Substitutions in a nanobody designed against cytochrome b562

The target is cytochrome b562 from an unclassified Gilvimarinus, possibly one domain of the protein: MKKLLSVLALSLLAVACSKPDPLHESMESMGDSFKAMRESNDLAQMQSDWDAFKEARSVAAAQTMGPEEQKDFEQGMQRLAKLSKVVDAAFASGDVEAVKASLQKLGKVRKKYHDKLKVD

The starting nanobody, numbered sequentially rather than by an antibody scheme: QVQLVESGGGLVQPGRSLRLSCAASGYTYIILLSAWYRQAPGKQRELVASITRSGTTNYADSVKGRFTISRDNGKNTVYLQMNSLKPEDTAVYYCNVNGRSYWGQGTQVTVSS

The predicted pose of the binder on its target:
Amino acid sequence: MKKLLSVLALSLLAVACSKPDPLHESMESMGDSFKAMRESNDLAQMQSDWDAFKEARSVAAAQTMGPEEQKDFEQGMQRLAKLSKVVDAAFASGDVEAVKASLQKLGKVRKKYHDKLKVD
Amino acid sequence: QVQLVESGGGLVQPGRSLRLSCAASGYTYIILLSAWYRQAPGKQRELVASITRSGTTNYADSVKGRFTISRDNGKNTVYLQMNSLKPEDTAVYYCNVNGRSYWGQGTQVTVSS
């Protein structure tokens, strides 16, 4: 993996209040939202978590990883986007069990690419 | 440390309106979702409304058509416009960001004759 910031480690720019890392934050938010949906049976709460997941995926998809990871990253983001249409349809049905079933497919893809990219 | 401060609650008669505000401070993460929850005595805290960074909204069935969630351009303040209030809307209202465990003290809304 290329460490684009390794040269900057020598700088005196280490501040106590670091800027957010949009990739890290969006990936973490996708995980948190996914877990919340799995643990809920309240469709309104699950819809809110799903909206947060989609927002986070969009932010993550706009980020760039190192050259070794970029292809897998883009493929993962694209697969999640395609699966999001299946999840959308499940929410539109109003059936919590249909939503849960669609989340199983989404979860496998997310876990595969999260583990492959070693991103929390 | 993140702080969420809710305001705008009060005692009102049925059919009246209130506007709640929530200011977030000390938050260093990207705010992707802002939400209002409420908790009546003896009940679980429940989602009322949410709004994403891009403006997508979601509402509990019990408040659709009566409540409107919004946020300012700076994205540090979220609002809940509550119209046509009913006694069943009586609760402490809390705001929340990104589904995290940060909760303020909330603001009391009481709808009673």

Nothing here is measured in an assay; all structures and effects on binding are a model's predictions.

Asn58, in the nanobody's CDR2, hydrogen-bonds to the backbone of target Ala44 and rests against target Gln47. What does the substitution N58L do?

Prediction: It is expected to hurt, and the starting design remains the baseline. Leu58 lies against target Gln47 and Ser48, but its side chain cannot form a hydrogen bond. Losing that polar link is the likely cost.

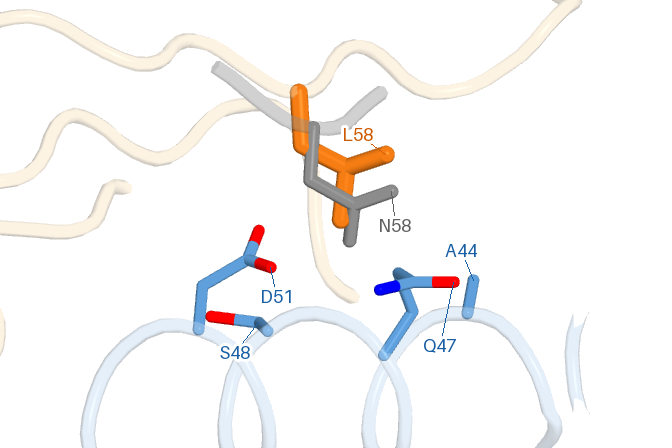
N58L, with the old side chain in gray, the new one in orange, and target Ala44, Gln47, Ser48 and Asp51 in blue. These views use one predicted model apiece and draw its polar contacts as dashes; a bond that most other predictions lack is treated as absent in the text.

Binder Ser54, also in CDR2, hydrogen-bonds to target Glu55 through both backbone and side chain. What if S54K is paired with N58F, which replaces the asparagine beside target Ala44 and Gln47?

Prediction: The calculation disfavors the pair. The nanobody docks differently, with Lys54 forming a salt bridge to target Asp32 and Phe58 meeting target Lys19 and Pro20. These contacts apparently do not make up for the original hydrogen bonds.

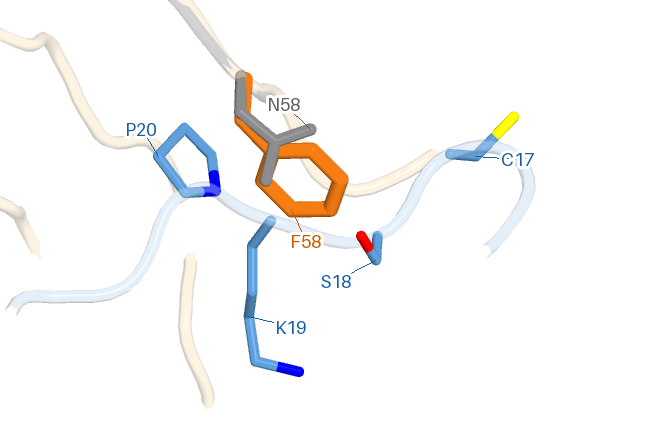
N58F near target Cys17, Ser18, Lys19 and Pro20, with the old binder laid onto the new pose.

Thr52 of CDR2 sits against target Asp51 and Glu55. How does the mutant T52Y fare?

Prediction: By the model, it is much less likely to bind. No reliable docking emerges, so the tyrosine's contacts are unknown. Its ring may be too large for the space threonine occupies against the helix.

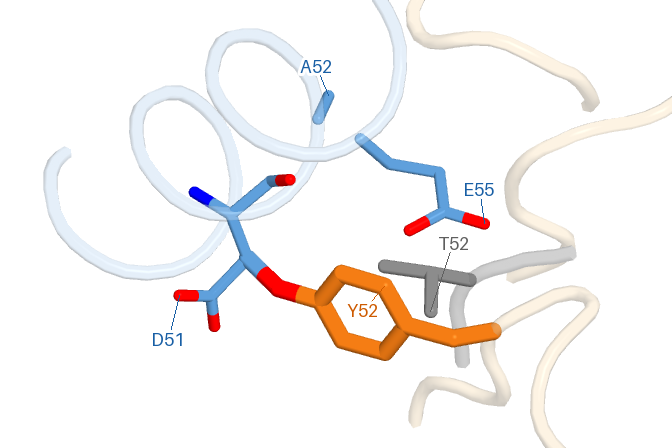
T52Y with target Asp51, Ala52 and Glu55.

Both of those target neighbors of binder Thr52, Asp51 and Glu55, are acidic. What happens when T52R places a positive charge beside them?

Prediction: Binding is predicted to weaken sharply, and again the model cannot place the nanobody with confidence. Tyrosine and arginine differ in chemistry but share bulk, which suggests that size matters more here than complementary charge.

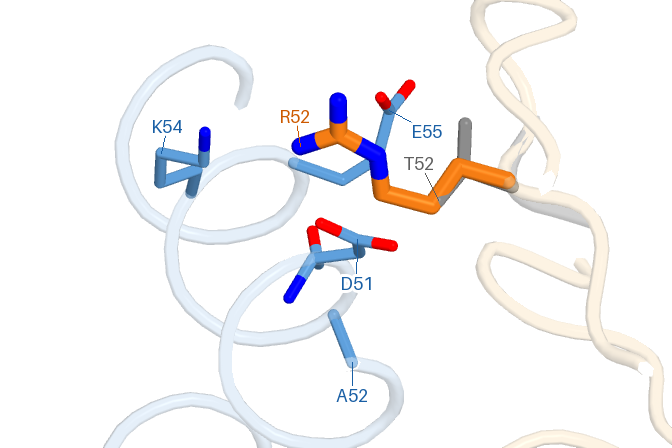
T52R laid onto the baseline pose, near target Asp51, Ala52, Lys54 and Glu55.

Tyr29 in CDR1 leans on target Glu25, while Thr57 in CDR2 only grazes target Asp51. What is the effect of Y29R together with T57K?

Prediction: The pair is expected to help, and this mutant becomes the baseline. Arg29 keeps the contact with target Glu25 and adds a salt bridge to target Glu28, while Lys57 still only brushes Asp51. Binder Ile30 gains a backbone hydrogen bond to Glu25, and binder Arg100 loses its salt bridge to that residue. Extra positive charge may suit this acidic surface, though neither substitution can be credited alone.

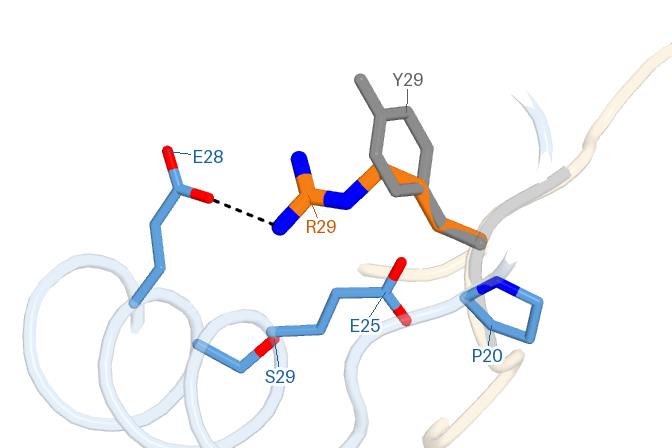
Y29R with target Pro20, Glu25, Glu28 and Ser29.

Binder Arg29 now touches target Glu25 and Glu28, and its neighbor Ile30 rests on target Pro22 while bonding through its backbone to Glu25. What follows from R29L with I30A?

Prediction: The calculation strongly disfavors this mutant and finds no dependable pose. Alanine may be too short to reach the proline ring, but the simultaneous loss of the arginine leaves the cause uncertain.

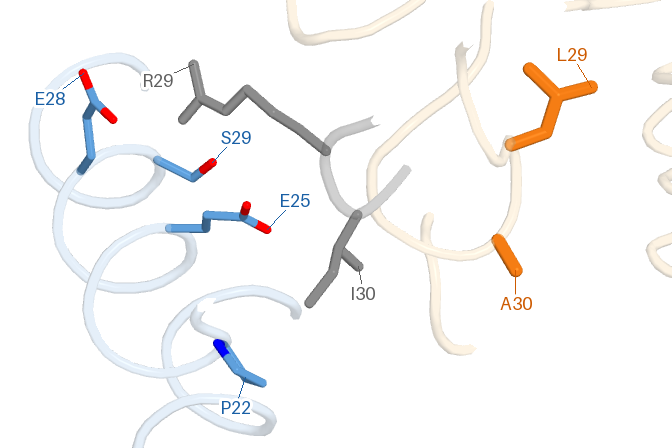
R29L and I30A laid onto the baseline pose, near target Pro22, Glu25, Glu28 and Ser29.

Binder Lys57 makes only marginal contact with target Asp51. How does K57L compare with the baseline?

Prediction: It is expected to hurt a great deal. Leu57 has no consistent partner on the target, and the hydrogen bond between framework Tyr37 and target Gln45 disappears. Lysine may offer a longer-range attraction to the acidic helix, but its direct contacts do not explain so large an effect.

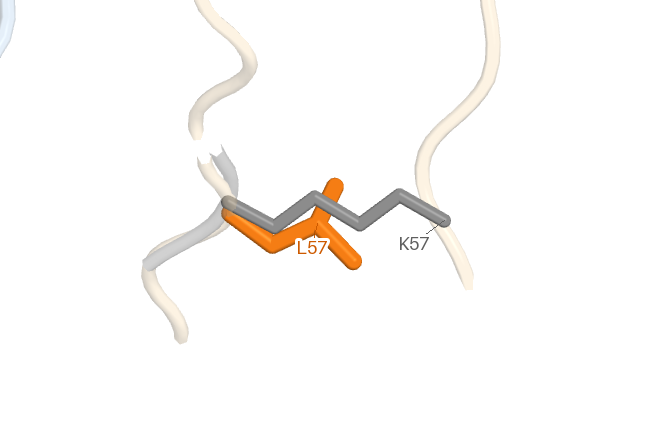
K57L, with no target residue close enough to be drawn.

Binder Arg29 lies against target Glu25 and forms a salt bridge with target Glu28. What does R29G, which removes the side chain altogether, do?

Prediction: It is predicted to strengthen binding, so the baseline now carries Gly29 and Lys57. Gly29 makes only glancing contact with target Pro20 and Glu25, and the salt bridge appears dispensable. Glycine might let CDR1 settle more comfortably, although the contacts alone do not account for the gain.

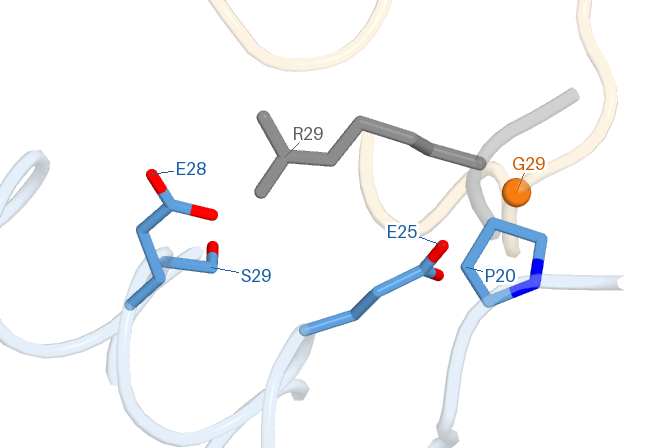
R29G with target Pro20, Glu25, Glu28 and Ser29.

Tyr59 of CDR2 just skims target Ala44. What comes of Y59M?

Prediction: The model rates this mutant far less likely to bind. Met59 holds no stable contact with the target, and two hydrogen bonds of the baseline are lost: binder Tyr37 to target Gln45, and binder Thr52 to target Glu55. The aromatic ring may support the nanobody's binding surface while hardly touching the target itself.

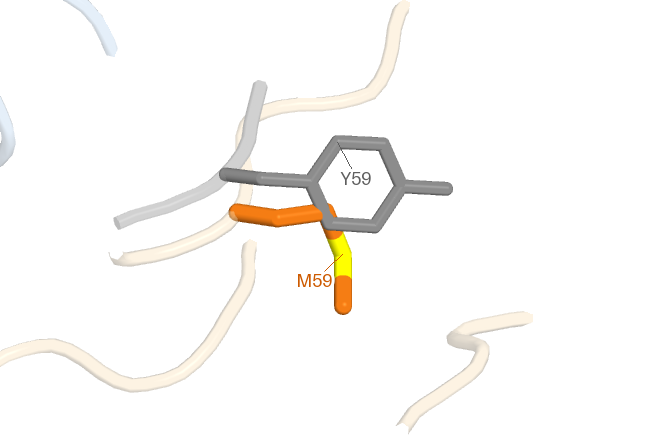
Y59M, with no target residue near enough to be shown.

Binder Thr52 contacts target Asp51 and hydrogen-bonds to target Glu55, and binder Arg53 lies against the same glutamate. How do T52R and R53Y fare together?

Prediction: They are heavily disfavored by the calculation. The pose shifts, with Arg52 forming a salt bridge to target Glu55 and a hydrogen bond to target Ser58. Tyr53 makes a backbone hydrogen bond to Glu55 and meets target Val59. CDR1 picks up contacts with target Pro20, Glu25 and Ser26, but binder Ile30 loses its backbone bond to Glu25, binder Leu32 leaves Glu55, and binder Tyr37 loses its bond to target Gln45. The new interactions seem to come at the expense of the wider fit.

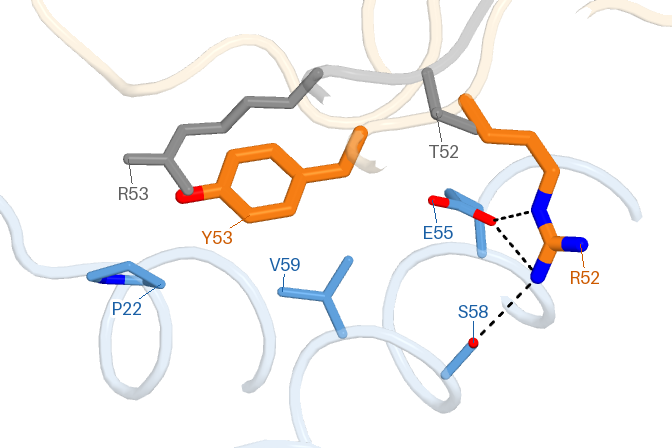
T52R and R53Y near target Pro22, Glu55, Ser58 and Val59, with the old binder laid onto the new pose.

In CDR1, Ile30 covers target Pro22 and bonds through its backbone to target Glu25, while Leu32 nestles against target Glu55, Ala56 and Val59. What do I30N and L32R do?

Prediction: Much weaker binding is predicted, with no trustworthy pose. Both substitutions put polar groups where aliphatic side chains meet a largely nonpolar patch. Lost hydrophobic packing is a plausible cause, though their separate shares are unknown.

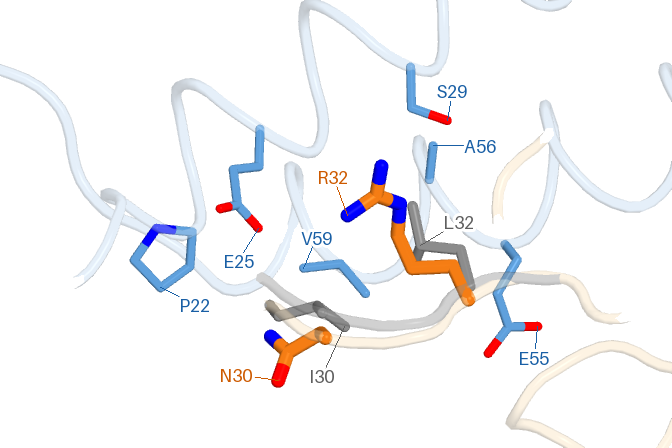
I30N and L32R laid onto the baseline pose, near target Pro22, Glu25, Ser29, Glu55, Ala56 and Val59.

Ser50 of CDR2 hydrogen-bonds to target Ser48, and binder Arg53 rests on target Glu55. What is the result of S50T with R53Y?

Prediction: This pair is expected to hurt badly. Thr50 makes no lasting target contact, and Tyr53 lies on target Val59. The pose shifts, and binder Ile30, Leu32 and Tyr37 gain and lose the same contacts as with T52R and R53Y. That points to the shared tyrosine, although threonine's extra methyl group could also disturb the serine pairing.

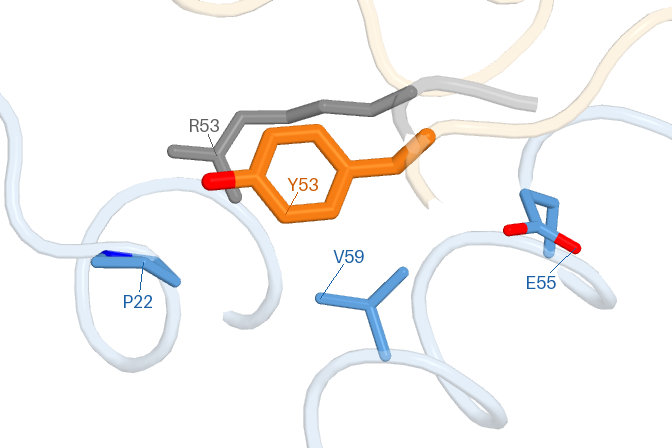
R53Y near target Pro22, Glu55 and Val59, with the old binder laid onto the new pose.

Binder Gly29 scarcely reaches target Pro20 and Glu25, and Leu33, also in CDR1, sits on target Ala52. How does G29R combined with L33Y turn out?

Prediction: By the model, binding becomes much less likely. Arg29 forms a salt bridge with target Glu25, and Tyr33 touches target Ala52 and hydrogen-bonds to target Ser48. Binder Leu32 trades target Glu55 for Ser26, binder Asn58 leaves target Gln47, and binder Tyr37 no longer bonds to target Gln45. G29R reverses a favored substitution, and the larger ring at position 33 may also crowd the interface.

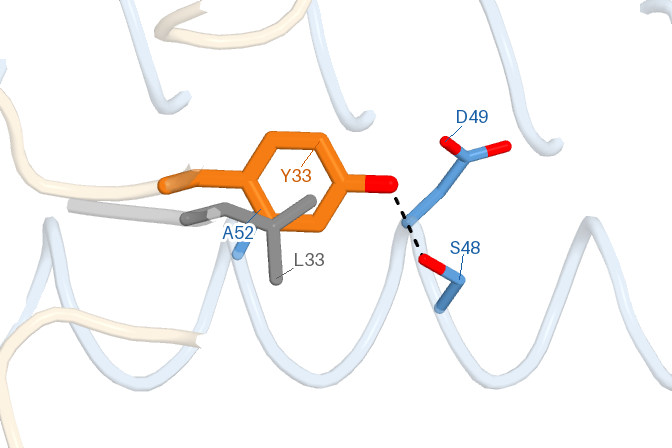
L33Y with target Ser48, Asp49 and Ala52.

Binder Arg53 and Ser54 both engage target Glu55, the first by packing and the second by hydrogen bonds. What happens with R53I and S54A?

Prediction: The calculation disfavors them by a wide margin and yields no convincing placement. Together they remove a positive charge and a hydroxyl, probably leaving the target's carboxylate with too few polar partners.

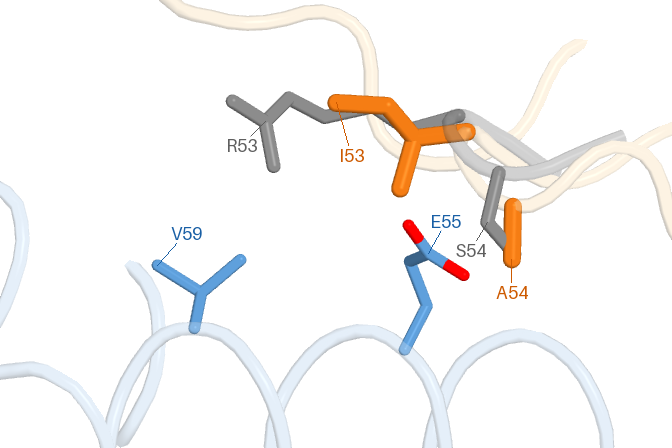
R53I and S54A laid onto the baseline pose, near target Glu55 and Val59.

In the baseline, binder Leu33 contacts target Ala52 and binder Arg53 contacts target Glu55. What if L33Y and R53Y make both aromatic?

Prediction: Binding is predicted to weaken greatly. Tyr33 spreads across target Asp51, Ala52 and Glu55, while Tyr53 makes a backbone hydrogen bond to Glu55 and touches target Val59. The pose shifts, with the same changes at binder Ile30, Leu32 and Tyr37 as in the other R53Y mutants. Tyr53 may be pulling the nanobody out of register, though no mutant isolates it.

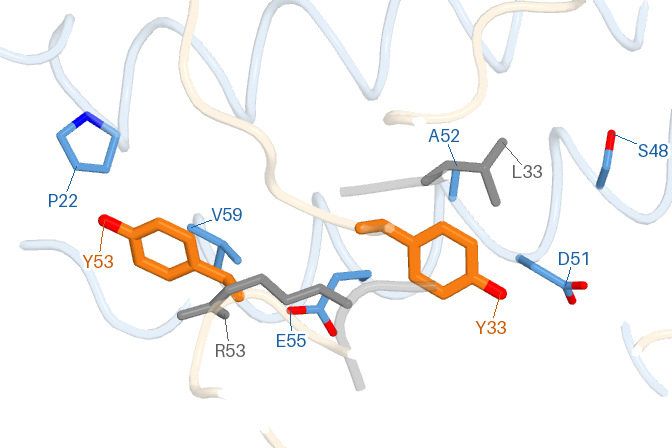
L33Y and R53Y with target Pro22, Ser48, Asp51, Ala52, Glu55 and Val59.

Binder Gly29 lies at the fringe of target Pro20 and Glu25, and binder Leu33 covers target Ala52. What do G29L and L33N bring?

Prediction: The model finds this mutant less likely to bind. Leu29 hardly meets Glu25, and Asn33 stays on Ala52 in a shifted pose. CDR1 gains contacts with target Ser18, Pro20 and Glu25, but binder Leu32 leaves target Glu55, and binder Tyr37 and Thr52 lose their hydrogen bonds. An amide may suit alanine's methyl group less well than leucine does, and giving up glycine may also contribute.

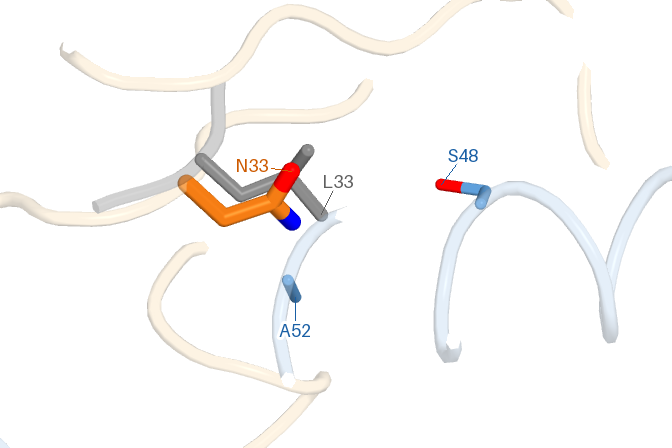
L33N with target Ser48 and Ala52.

Binder Asn58 still bonds to the backbone of target Ala44 and lies against target Gln47. What does N58S do?

Prediction: It is expected to make little difference, and the baseline keeps asparagine. Ser58 forms a hydrogen bond to target Asp51 instead. Set beside the leucine and phenylalanine mutants, this suggests that the position suits a small polar side chain, with some freedom in its partner.

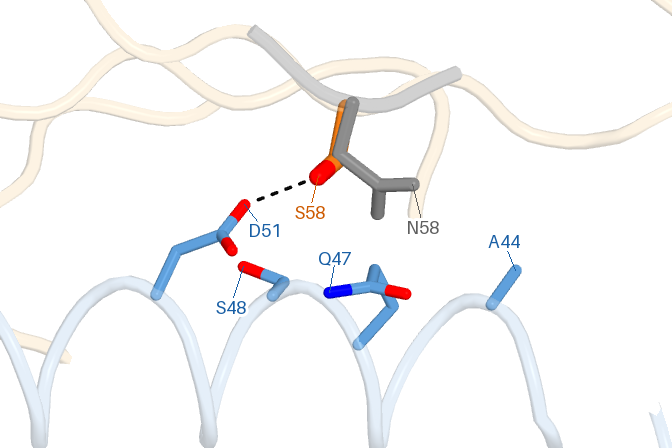
N58S with target Ala44, Gln47, Ser48 and Asp51.

The best design overall carries Y29G and T57K. It has a confidently modelled interface and, by the model, is far more likely to bind than the starting nanobody. Its sequence: QVQLVESGGGLVQPGRSLRLSCAASGYTGIILLSAWYRQAPGKQRELVASITRSGTKNYADSVKGRFTISRDNGKNTVYLQMNSLKPEDTAVYYCNVNGRSYWGQGTQVTVSS

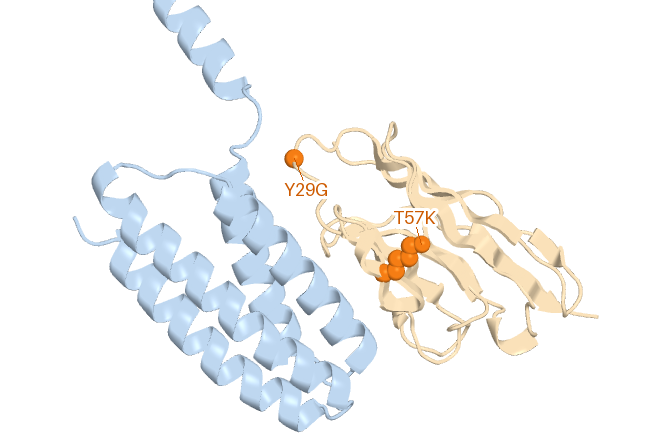
The final complex, with the target in pale blue, the binder in pale orange and the substitutions Y29G and T57K as orange spheres.

The predictions favor a binder that meets this target's helices with aliphatic side chains from CDR1 and mostly small polar ones from CDR2. In CDR1, Ile30 covers target Pro22 and bonds through its backbone to target Glu25, Leu32 lies on target Glu55, Ala56 and Val59, and Leu33 sits on target Ala52. In CDR2, Thr52, Arg53 and Ser54 gather around target Glu55, Ser50 pairs with target Ser48, and position 58 takes asparagine or serine. From the framework, Leu47 rests on target Ala44 and Tyr37 hydrogen-bonds to target Gln45, a link missing in many disfavored mutants.

At the edge of the binder's interface, the calculation prefers glycine to arginine at position 29, lysine to leucine at 57 and tyrosine to methionine at 59, although all three preferred residues make little direct contact. It disfavors bulk at 52 and leucine at 58. On the less certain evidence of paired substitutions, it also disfavors tyrosine at 33 or 53, polar replacements for the aliphatic residues of CDR1, and removal of the polar partners of target Glu55. A new salt bridge or hydrogen bond is not expected to help when it displaces this existing network.